# Fitting a helical minibinder to an MmcQ/YjbR protein

How can a small helical protein grip a surface that is both greasy and charged? The target, an MmcQ/YjbR family DNA-binding protein from Bacteroidota, mixes aromatic rings with lysines and arginines across its strands and loops. Covering the rings can pay, but covering a charge without giving it a partner can be costly.

Target sequence: MNIEQLRDICLSFPGVTEDVKWKDNLCFLVANKIFLMVGLDVSPTPGSFKVPQVDFNEVASMDGLQQAPYLARGQWIRTDNVENLSEEEWIHYAKQSYELIRSKLTKKLQRELEEMQ

Starting binder, 80 residues: SEEEEEEEEAHELLFAEKRISMLAAAQRNPGAAEEIFDSMFSMIEELAASKKFSPKSTKFFKASVSEEREKFRQKMAAQQ

All structures and outcomes here are computed, so experiments might tell a different story. Each variant is made from, and compared with, the best design so far, called the template. Mutations are always in the binder.

1. Q: Binder Glu17 forms a salt bridge with target Arg78 and a hydrogen bond with Ser48, while binder Phe61 rests on target Tyr70. Does E17W+F61L weaken predicted binding? A: Yes, greatly. The model finds no convincing way to dock this variant. Losing the charge pair or the ring contact could each be responsible.

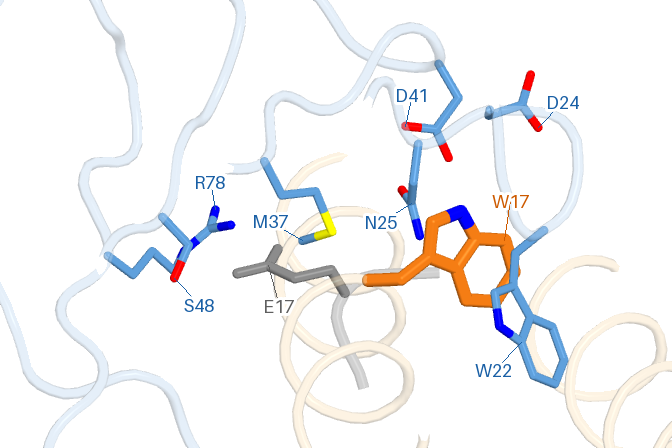
E17W near target Ser48 and Arg78, with the old side chain gray, the new one orange and target residues blue. Only one of the repeated predictions is pictured each time, with dashes for its possible hydrogen bonds; the text counts only contacts that most of the models share.

2. Q: Binder Met43 lies against target Trp22, and binder Phe60 against target Tyr70. Is the M43Q+F60Y variant predicted to bind worse? A: No, about equally. Gln43 only grazes Trp22, while Tyr60 keeps the ring contact, and several polar contacts rearrange elsewhere. The template stays.

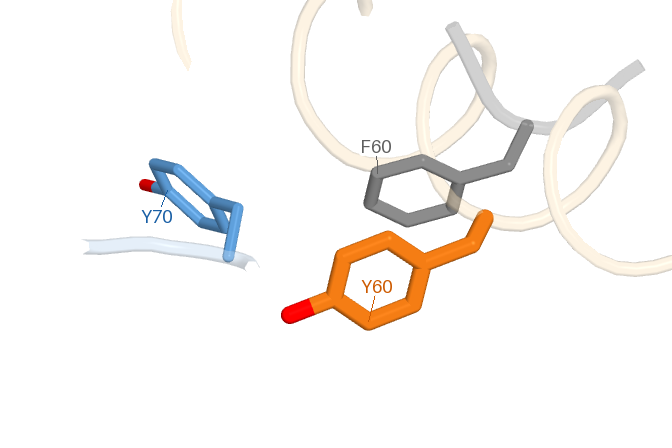
F60Y beside target Tyr70.

3. Q: Binder Glu7 brushes target Lys33, and binder Phe15 leans on target Trp22. Would E7H+F15M disrupt modelled binding? A: Yes, it suffers. His7 skims target Asn32 and Lys33, and Met15 still reaches Trp22. A flexible chain may suit tryptophan less than a ring does, or the lost negative charge may matter.

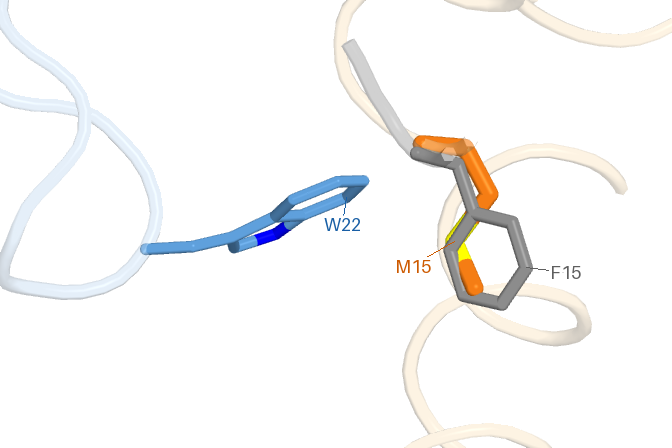
F15M beside target Trp22.

4. Q: Binder Ala10 hardly reaches target Ile34, Met37 and Trp76, and binder Ser64 has no lasting partner. Which direction does predicted affinity move with A10L+S64D? A: Upward, and this variant becomes the template. The binder shifts, Leu10 settles against target Lys21 and Ile34, and salt bridges reshuffle, with binder Glu9 gaining target Lys50. Leucine plausibly fills space that alanine left empty. Asp64 has no lasting partner here, but an indirect contribution remains possible.

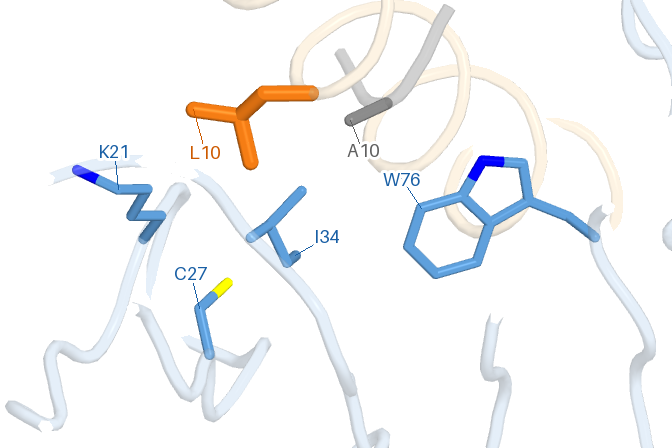
A10L among target Lys21, Cys27, Ile34 and Trp76.

5. Q: Binder Glu9 pairs with target Lys50, hydrogen-bonds to Trp76 and touches Arg73, while binder His11 sits on target Trp22. Does E9I+H11M weaken predicted binding? A: Yes, it does. Ile9 makes only glancing contact with target Leu71 and Trp76, and Met11 largely lets go of Trp22. Isoleucine cannot replace glutamate's polar bonds, a likely part of the cost.

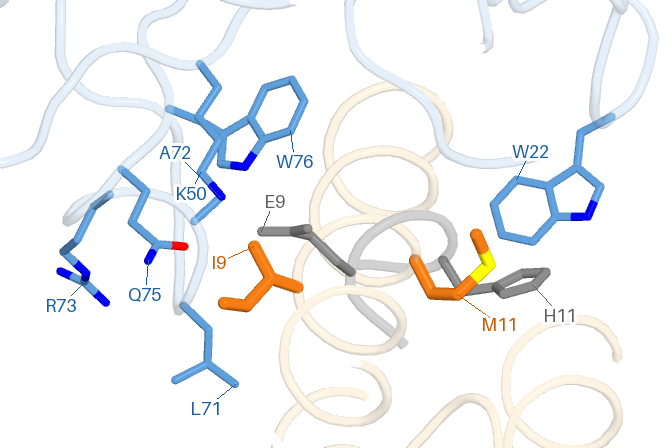
E9I+H11M with target Trp22, Lys50, Leu71 and Trp76.

6. Q: Binder Glu9 holds target Lys50 and Trp76, and binder Leu14 nestles among target Lys21, Trp22, Asn25 and Met37. Is the E9Y+L14T variant expected to bind worse? A: Yes, much worse. No reliable complex emerges. Tyrosine drops the charge, and threonine is smaller, more polar and less suited to a helix than leucine, so either could hurt.

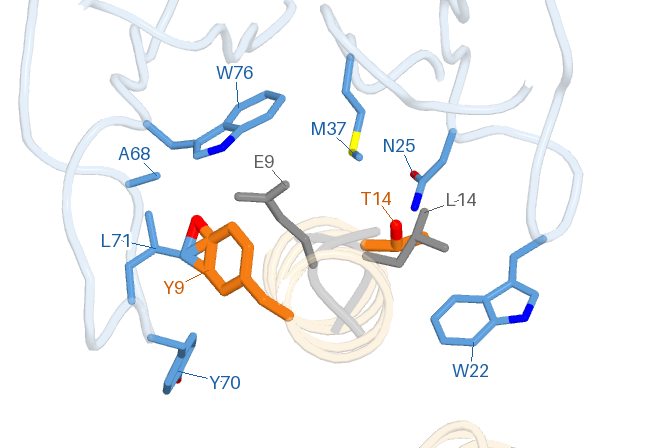
E9Y+L14T near target Trp22, Asn25, Met37 and Trp76.

7. Q: Binder Ser57 makes no persistent contact with the target. Would S57Q disrupt predicted binding? A: No, binding looks undisturbed. Gln57 just brushes target Leu71, suggesting a position on the fringe of the interface. The template stays.

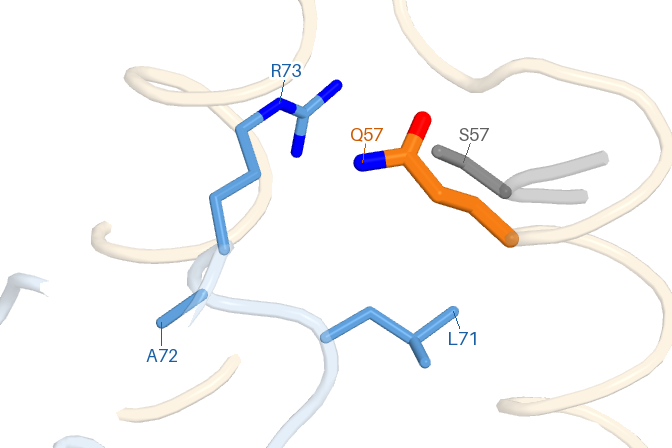
S57Q near target Leu71, Ala72 and Arg73.

8. Q: Again, binder Glu9 engages target Lys50 and Trp76, and binder Leu14 meets target Lys21, Trp22, Asn25 and Met37. Which way does computed affinity move with E9D+L14M? A: Steeply downward. Asp9 pairs with target Arg73, leaving Lys50 and Trp76, while Met14 keeps Lys21 and Trp22 but loses Asn25 and Met37. Both substitutions preserve the general chemistry, so reach and shape probably count at one or both positions.

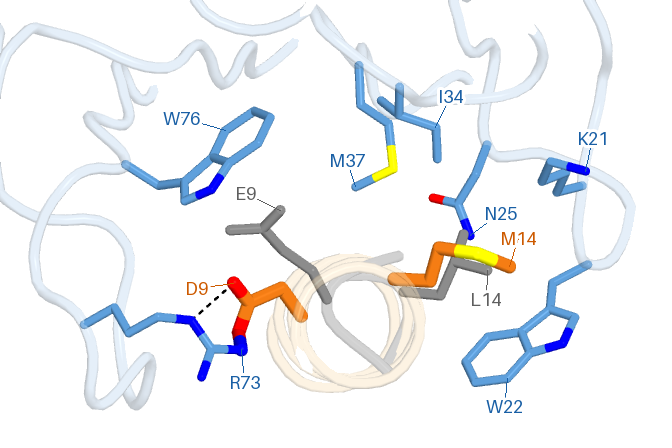
E9D+L14M with target Lys21, Trp22, Asn25, Met37, Arg73 and Trp76.

9. Q: Binder Phe15 touches target Trp22, and binder Glu17 lies against target Met37 while pairing with Arg78. Does F15V+E17R weaken modelled binding? A: Yes, severely. The model cannot place the binder with any certainty. Arginine would bring a positive charge toward Arg78, and valine offers Trp22 less surface, though the two effects cannot be separated.

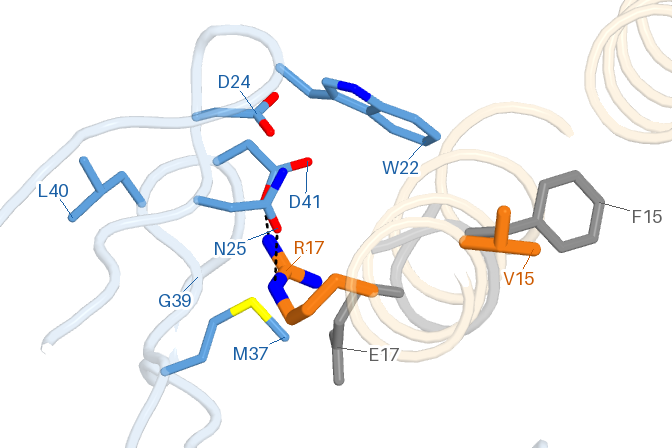
F15V+E17R near target Trp22, Asn25, Met37 and Asp41.

10. Q: Binder Arg19 has no regular partner on the target. Is the R19M variant predicted to bind worse? A: No, far better, and it becomes the template. Met19 lies against target Tyr70, and binder Leu13, Glu17 and Ile20 gain contacts with target Leu71, Arg78 and Pro69, respectively. This lone mutation earns the credit, probably because methionine covers the ring without bringing a charge to an already lysine- and arginine-rich site.

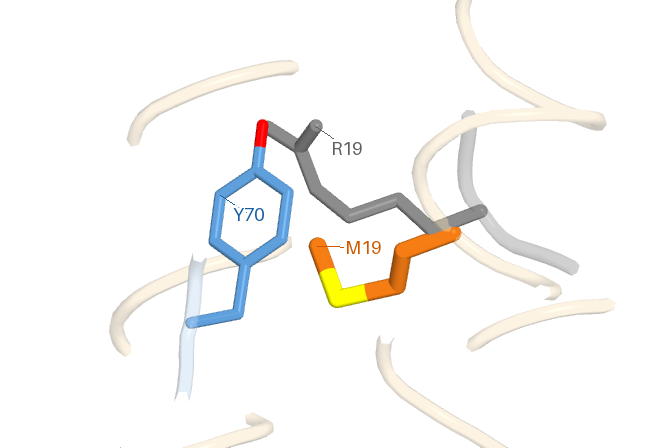
R19M beside target Tyr70.

11. Q: Binder Asp64 and Glu68 both now touch target Tyr70, with Glu68 hydrogen-bonded to it. Would D64G+E68N disrupt predicted binding? A: No, it looks much the same. Gly64 loses its contact and Asn68 only skims the ring, so these interactions seem dispensable. The template stays.

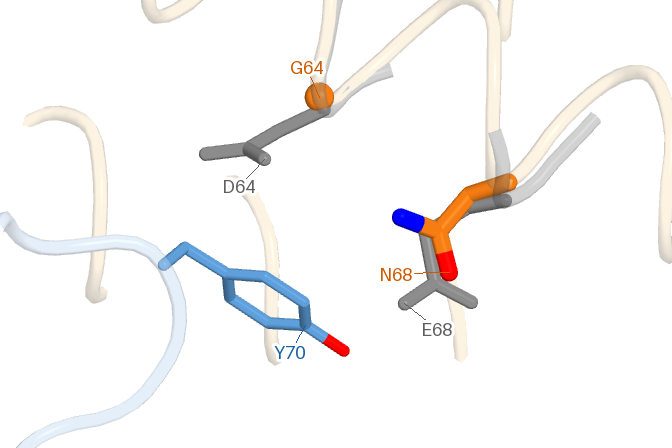
D64G+E68N beside target Tyr70.

12. Q: Binder Leu47 rests on target Trp22, and binder Phe61 on target Tyr70. Where does predicted affinity go with L47I+F61A? A: Sharply downward, with no trustworthy docked structure. Alanine removes a whole ring, and isoleucine branches closer to the backbone than leucine. Either might spoil the interface or the packing between the binder's own helices.

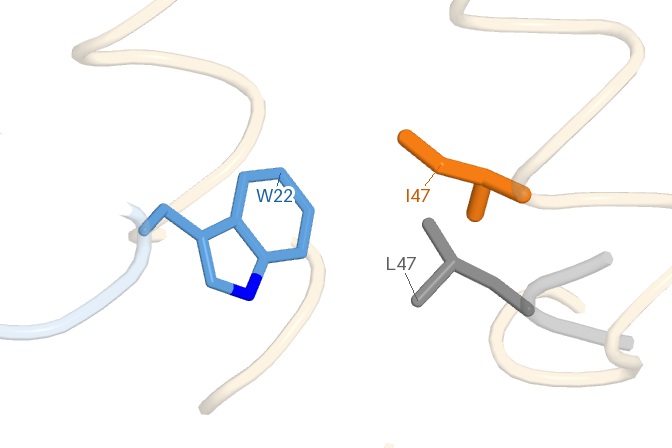
L47I beside target Trp22.

13. Q: Binder Leu10 contacts target Lys21 and Ile34, and binder Glu68 hydrogen-bonds to target Tyr70. Does L10V+E68P weaken computed binding? A: Yes, heavily. Val10 keeps its partners, Pro68 loses Tyr70, and binder Leu14 slips off target Met37. Since Asn68 was tolerated, proline distorting the third helix, or valine filling less space, seems a likelier cause than the missing hydrogen bond.

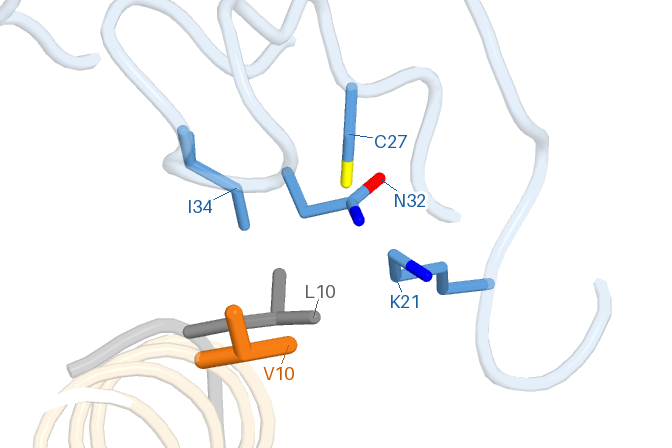
L10V among target Lys21, Cys27, Asn32 and Ile34.

14. Q: Binder Leu10 sits against target Lys21 and Ile34, and binder Asp64 against target Tyr70. Is the L10M+D64P variant expected to bind worse? A: Yes, worse. Both new residues keep those partners, so their contacts explain little. Proline may strain the helix, or methionine may fit less snugly.

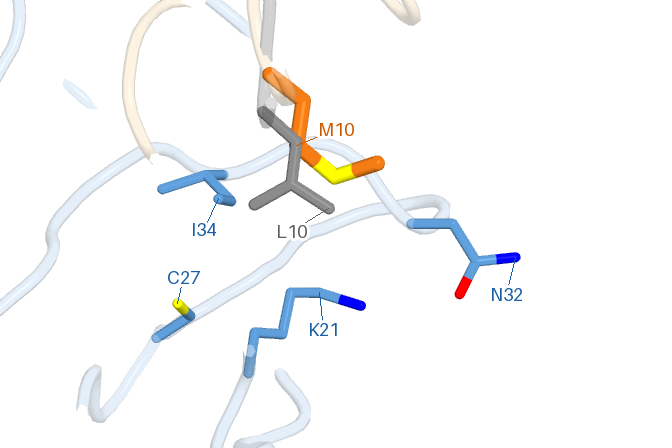
L10M among target Lys21, Cys27, Asn32 and Ile34.

15. Q: Binder Glu9 and Glu17 form salt bridges with target Lys50 and Arg78, respectively. Would E9L+E17I disrupt predicted binding? A: Yes, drastically. The model settles on no credible arrangement. Hydrocarbon side chains would leave both target charges without these partners, a plausible reason for the loss.

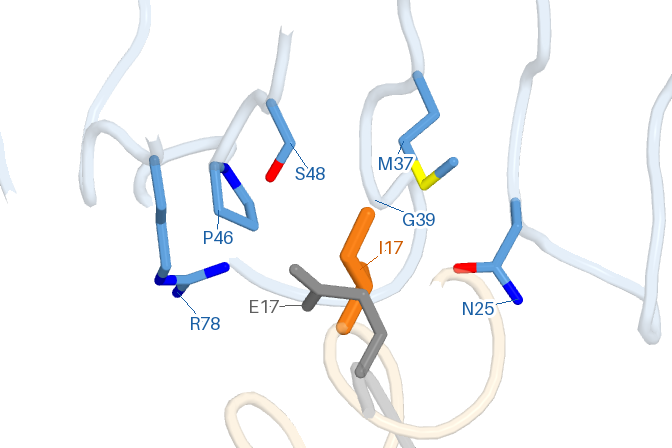
E17I near target Met37, Ser48 and Arg78.

16. Q: Binder Glu6 lies along target Lys33, and binder Phe60 now touches target Ala72. Which direction does modelled affinity move with E6A+F60K? A: Upward, giving a new template. Ala6 keeps the Lys33 contact, and Lys60 hydrogen-bonds to the backbone of target Tyr70. The new bond may help, as may alanine's preference for helices, but neither mutation is tested alone.

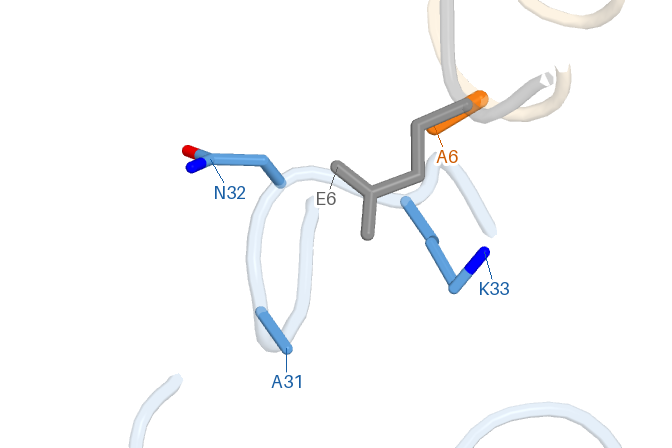
E6A near target Ala31, Asn32 and Lys33.

17. Q: Binder Ile20 touches target Pro69 and Arg78, and binder Glu68 hydrogen-bonds to target Tyr70. Does I20Y+E68G weaken predicted binding? A: Yes, by a wide margin. Tyr20 keeps both partners and adds Tyr70, while Gly68 loses contact. The contacts alone do not explain the drop; the larger ring may crowd the loop, or glycine may loosen the helix.

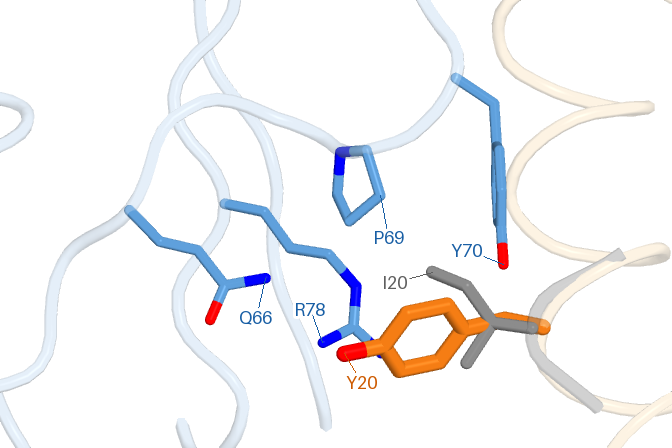
I20Y near target Pro69, Tyr70 and Arg78.

The best design is variant 16, carrying E6A+A10L+R19M+F60K+S64D. Its interface is modelled with confidence, and it is predicted to bind far better than the starting binder.

Final sequence: SEEEEAEEELHELLFAEKMISMLAAAQRNPGAAEEIFDSMFSMIEELAASKKFSPKSTKKFKADVSEEREKFRQKMAAQQ

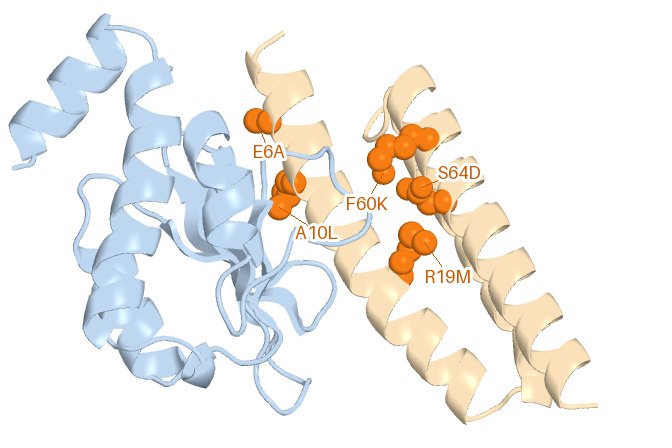
The final complex, with the target pale blue, the binder pale orange and side chains that differ from the start as orange spheres.

What does this target want? The predictions favor a nonpolar face on the binder's first helix, with Leu10, Leu13 and Leu14 covering the target patch around Lys21, Ile34 and Met37. They also favor cover for the rings in the target's loops: binder His11, Leu14, Phe15 and Leu47 at Trp22, and binder Met19 and Phe61 at Tyr70. Met19 has the clearest support, while binder Lys60 adds a hydrogen bond to that loop's backbone.

Alongside this packing, the predictions favor glutamates at binder positions 9 and 17, facing target Lys50 and Arg78. Every variant that replaces either fares worse, though always with a second mutation. Binder positions 43, 57, 64 and 68 tolerate some change. The models argue against shortening Glu9, removing or reversing either glutamate's charge, replacing Leu14 or Phe61, and putting proline into the third helix.